# Fitting a minibinder to a plant RRM domain

The binder covers a largely helical surface and an adjoining loop on an RRM domain-containing protein from Pentapetalae. This patch mixes hydrophobic side chains with polar and charged ones.

Target sequence: MTNSSVYVGNLHEGVNNRVLYDILIQAGYVIDLYIPYDMETNKHKGFAFVKYETKEIADYAVKLFSDIVILYEKTLKFAISRPMTTPNIPSRPSSNRRVYGK

Starting minibinder, 67 residues: QAKFDFSDPIFRRFREFLRRVNRALRKALIELERSGSPEAKRTFDRLREEFKQALREFLEEYLRRAQ

All structures and outcomes here are predictions from a model, untested by experiment. Each round alters the working design, the best binder so far, and is judged against it. Residues belong to the binder unless marked as the target's.

## Round 1: What does R48A/F51P/L55V do?

In helix 3, R48 hydrogen-bonds to the backbone of target K63, L64 and S66. F51 rests against target Q26, L64, F65 and I68, and L55 against target V69. The substitutions are predicted to destabilize the complex. No reliable binding arrangement emerges, plausibly because they remove hydrogen bonds and packing while proline disturbs the helix.

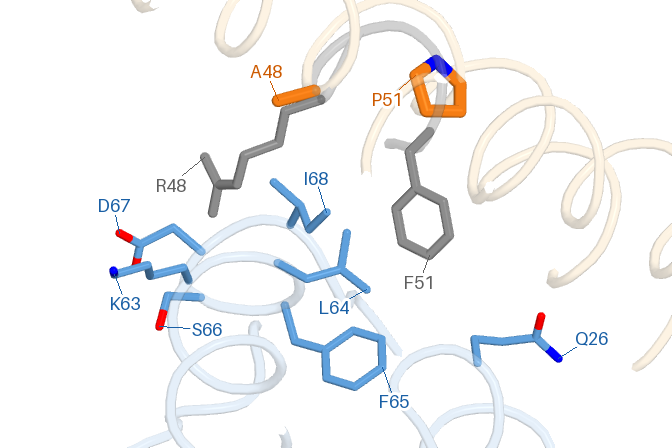
R48A/F51P laid onto the earlier pose, with old side chains gray, new ones orange, and target Q26 and K63 through I68 blue. In every panel, a dashed line is a polar contact in that particular model; the text follows the consensus of the predictions, so the two can differ.

## Round 2: How does R26L/L63A fare?

R26 in helix 2 bonds to target A27's backbone and lies against target Y60; L63 in helix 3 meets target Y72. The pair is predicted to be deleterious. The binder's placement becomes uncertain, and either substitution could be responsible.

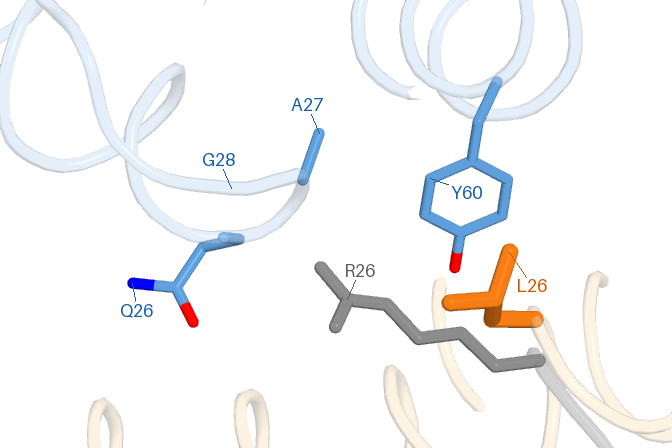
R26L beside target A27 and Y60.

## Round 3: What follows from F4H/F11H/R26P?

F4 and F11 have no steady target partners, while R26 touches target A27 and Y60. This set is predicted to be damaging. The binder cannot be placed confidently; proline may distort helix 2, though the histidines could also contribute.

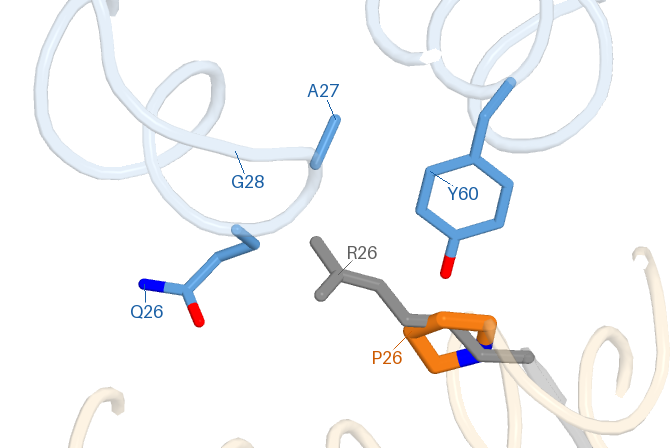
R26P near target A27 and Y60.

## Round 4: What about R48W/F51H?

R48 bonds to the target backbone, and F51 sits among target Q26, L64, F65 and I68. Replacing both is predicted to destabilize the complex. No dependable pose results. Tryptophan probably cannot reproduce arginine's hydrogen bonds, and histidine is more polar than phenylalanine.

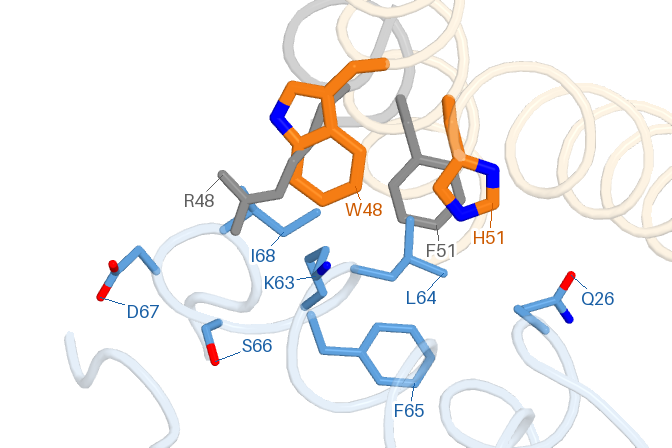
R48W/F51H with target Q26 and K63 through I68.

## Round 5: What is the effect of F6L/R26Q?

F6 in helix 1 leans on target D22, and R26 on target A27 and Y60. The change is predicted to be deleterious, so the starting sequence remains the working design. Without a trustworthy pose, contacts cannot explain why.

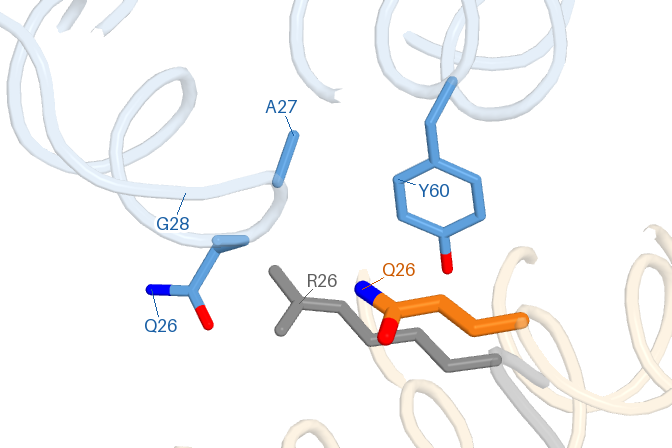
R26Q alongside target A27 and Y60.

## Round 6: How does F4D/L29F compare?

F4 has no lasting target contact, and L29 in helix 2 touches target Y60. The pair is predicted to stabilize the complex and is carried forward. F29 spans target D59, Y60 and K63, while F44 gains packing against target K63 and R48 against target L64. Since D4 finds no partner, the broader aromatic side chain is the likelier cause.

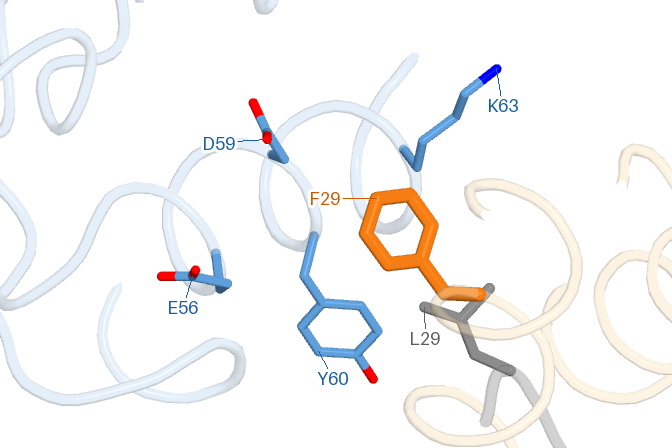
L29F with target D59, Y60 and K63.

## Round 7: What happens with L18F/I30R?

In helix 2, L18 meets target Q26 and I30 lacks a steady partner. These substitutions are predicted to be beneficial, and both are kept. F18 stays against target Q26, while R30 packs against target E56 and forms a salt bridge with it. That charge pairing may account for the gain.

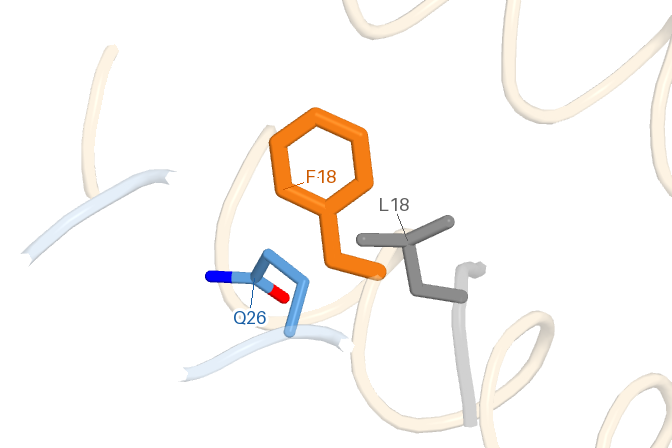
L18F beside target Q26.

## Round 8: What does S7L/K41Q do?

Neither S7, in a loop, nor K41, in helix 3, contacts the target consistently. The pair is predicted to be neutral and is not adopted. Q41 grazes target K63. D5 loses a salt bridge to target R18 and F6 leaves target D22, suggesting that those contacts are dispensable.

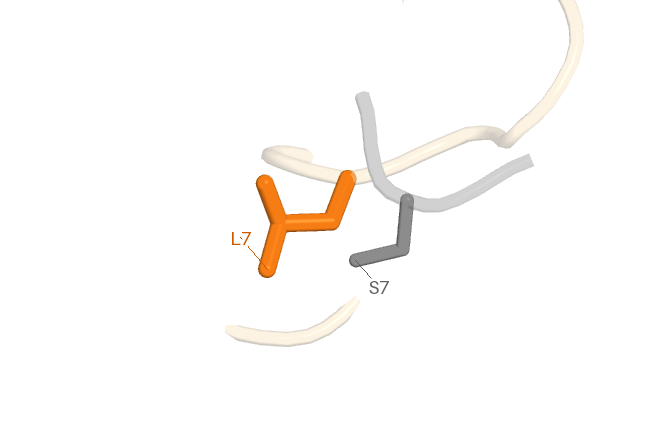
S7L with the old binder laid onto the new pose and no target residue close enough to draw.

## Round 9: Where does E33Q/Y62F/L63A lead?

E33 has no steady partner, Y62 touches target V19, and L63 now meets target L71 and Y72. The combination is predicted to be damaging. Q33 brushes target D59 and F62 retains target V19, but A63 loses contact. Shortening the leucine, as in round 2, is a plausible cause.

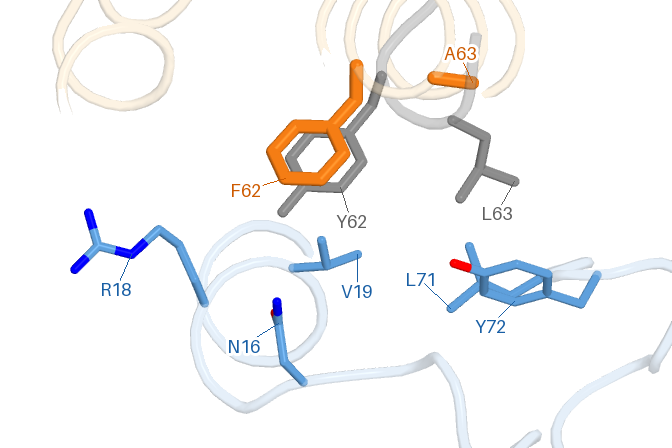
Y62F/L63A near target V19, L71 and Y72.

## Round 10: How does N22D/E33Y fare?

N22 in helix 2 hydrogen-bonds to target Q26, including its backbone; E33 is unengaged. The pair is predicted to destabilize the complex. Y33 reaches target E56 and D59, but binder D22 only skims target Q26 and Y60. Aspartate lacks asparagine's hydrogen-bond donor, which may matter here.

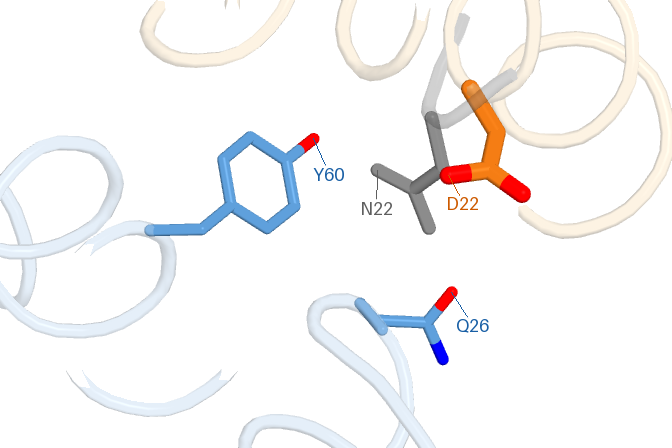
N22D with target Q26 and Y60.

## Round 11: What comes of R26L/K41Q/A66V?

R26 still contacts target A27 and Y60, whereas K41 and A66 have no regular partners. The set is predicted to be advantageous and joins the working design. L26 nestles against target I57 and Y60, Q41 grazes target K63, and V66 stays unengaged. Hydrophobic packing may compensate for the lost backbone bond, so round 2 could reflect L63A or the earlier sequence context.

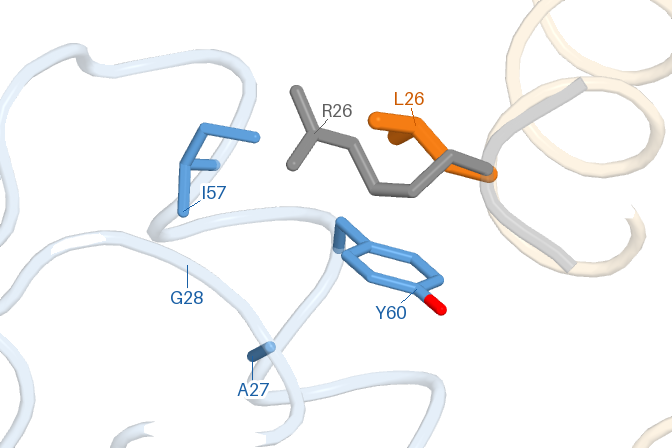
R26L among target A27, I57 and Y60.

## Round 12: What about K52Q/Y62H/Q67H?

K52 lies against target I68, Y62 against target V19, and terminal Q67 just reaches target Y72. Together the substitutions are predicted to be deleterious. Q52 and H62 keep those partners and H67 loses only a marginal touch, so the contacts offer little explanation.

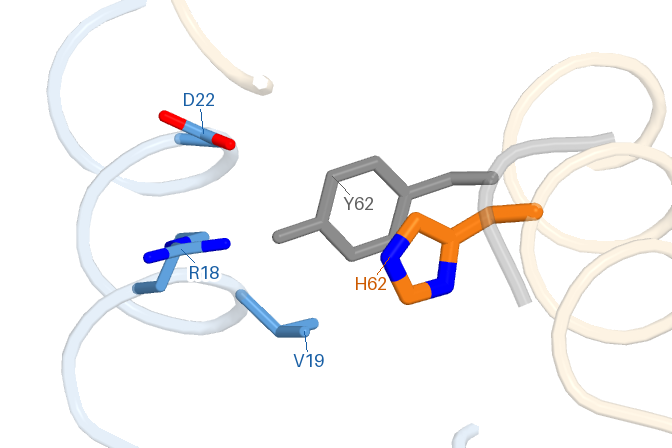
Y62H near target R18, V19 and D22.

## Round 13: What does L25F/R48L do?

L25 in helix 2 meets target Y60 and L64. R48 bonds to the target backbone and rests against target L64 and I68. This pair is predicted to be severely damaging. No credible pose remains. Leucine cannot supply arginine's side-chain hydrogen bonds, and phenylalanine may crowd position 25.

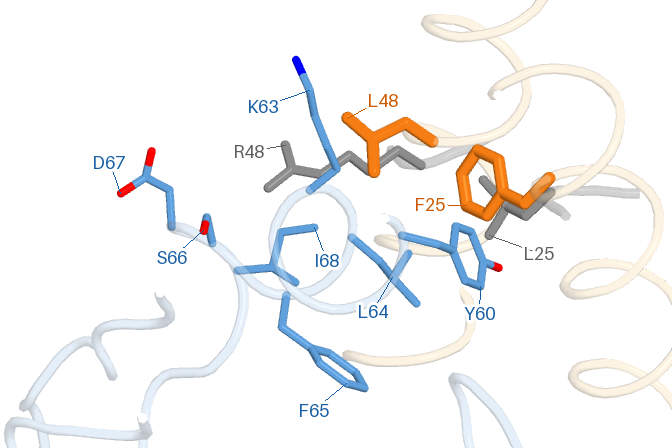
L25F/R48L with target Y60 and K63 through I68.

## Round 14: How does N22E/Y62Q compare?

N22 bonds to target Q26, and Y62 contacts target V19. Exchanging them is predicted to destabilize the complex. Q62 hydrogen-bonds to target D22, but E22 scarcely reaches target Q26 and Y60, and D5 and F6 lose their target contacts. As in round 10, an acid seems poorly suited to binder position 22.

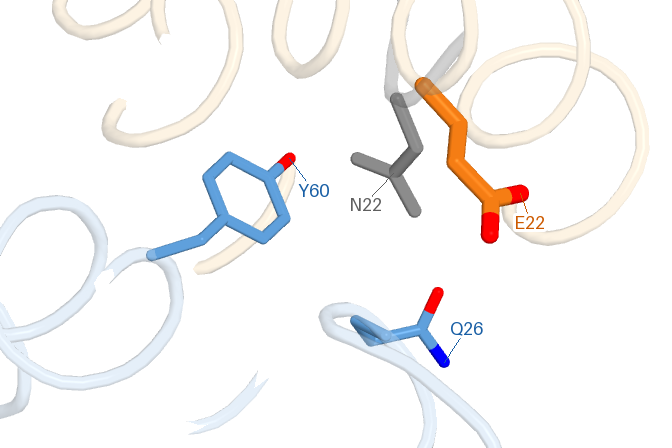
N22E beside target Q26 and Y60.

## Round 15: What happens with L26F/L32W?

In helix 2, L26 touches target I57 and Y60, and L32 touches target K63. The pair is predicted to be tolerated, without a clear gain, and is not kept. F26 meets target E56 and Y60, while W32 stays on target K63. Extra bulk apparently adds little.

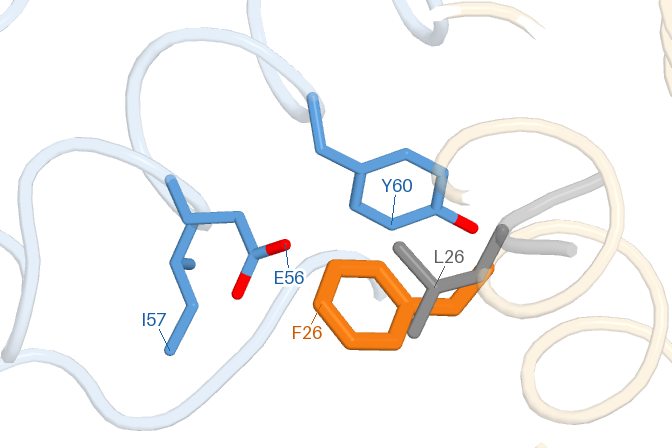
L26F with target E56, I57 and Y60.

## Round 16: What follows from S7L/N22H/L59I/Y62L?

S7 is unengaged, N22 bonds to target Q26, L59 covers target I23 and L71, and Y62 meets target V19. The set is predicted to stabilize the complex and is retained. H22 lies against target A27 and Y60, I59 keeps the same partners, L62 meets target D22, and L63 gains target V19. L7 makes no steady contact, and D5 and F6 lose theirs. Repacking may explain the gain, but no substitution is isolated.

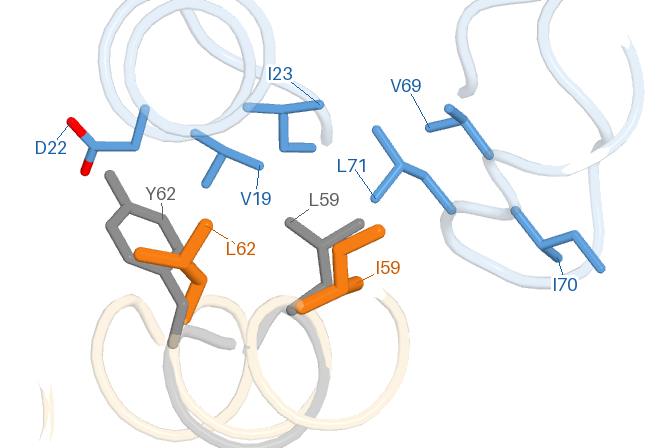
L59I/Y62L near target V19, D22, I23 and L71, with the old binder laid onto the new pose.

## Round 17: What is the effect of A2S/D4E/Q41E?

A2 and D4 in helix 1 lack steady partners, and Q41 brushes target K63. The change is predicted to be neutral, leaving the working design as it is. S2 grazes target R18 while E4 and E41 are unengaged, consistent with peripheral roles.

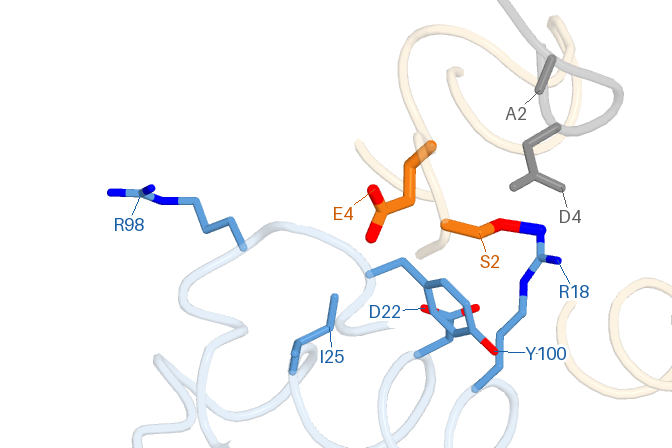
A2S/D4E near target R18 and D22, with the old binder laid onto the new pose.

## Round 18: How does V21A/E33V fare?

Neither V21 nor E33, both in helix 2, touches the target steadily. The pair is predicted to be beneficial and is carried forward. The new residues are equally unengaged and H22 loses its packing against target Y60, so the contacts leave this gain unexplained.

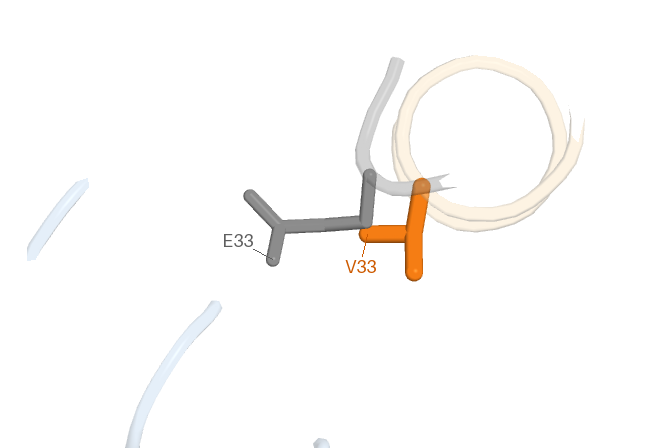
E33V, with no target residue near enough to show.

## Round 19: What does F58K/R65D do?

In helix 3, F58 rests on target D22 and R65 lightly touches target R18. The substitutions are predicted to be deleterious. Neither new residue holds a target contact, although H22 gains a bond to target Q26's backbone. Losing the aromatic packing may outweigh that bond.

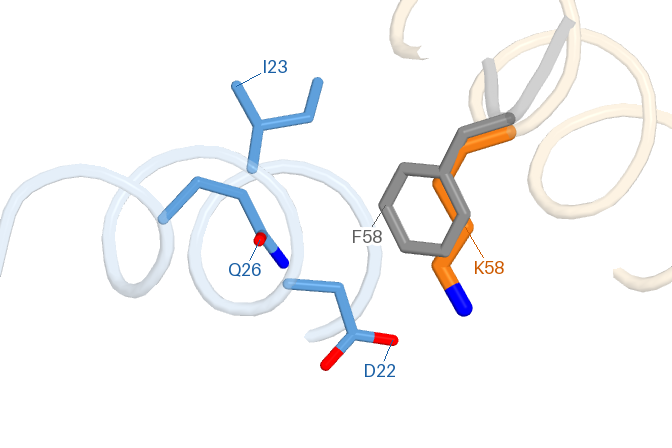
F58K near target D22, I23 and Q26.

## What does this target want from a binder?

The best design comes from round 18 and is predicted to be far better than the start. It carries F4D/S7L/L18F/V21A/N22H/R26L/L29F/I30R/E33V/K41Q/L59I/Y62L/A66V.

Final sequence: QAKDDFLDPIFRRFREFFRRAHRALLKAFRELVRSGSPEAQRTFDRLREEFKQALREFIEELLRRVQ

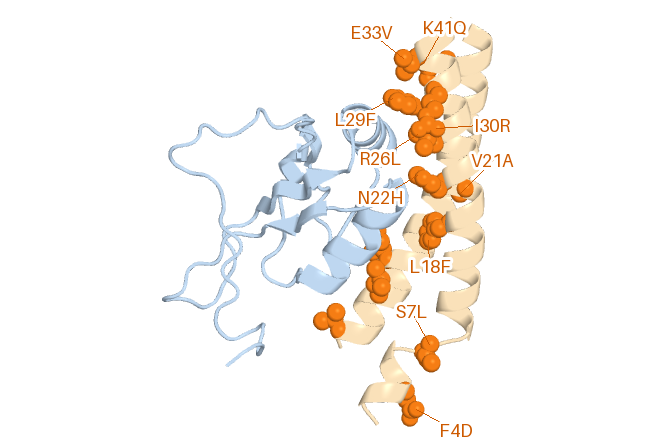
The final complex, with the target pale blue, the binder pale orange and side chains that differ from the start as orange spheres.

The predictions favor a mostly hydrophobic face on helices 2 and 3, with polar anchors. Because substitutions come in groups, preferences at single positions are inferences.

On helix 2, they favor nonpolar L25, L26 and aromatic F29 around target Y60, with L32 against target K63 and F18 against target Q26. Positive R30 pairs with target E56, and H22 hydrogen-bonds to target A27's backbone.

On helix 3, they favor arginine at 48, bonding to the backbone of target K63, L64 and S66, beside aromatic F44 and F51 and with K52 against target I68. Farther along, hydrophobic F58 and L62 cover target D22, I59 meets target I23 and L71, and L63 reaches target V19, L71 and Y72.

The same predictions argue against replacing R48, putting proline in these helices, placing an acid at binder position 22, trimming L63 to alanine, or exchanging F51 or F58 for polar side chains.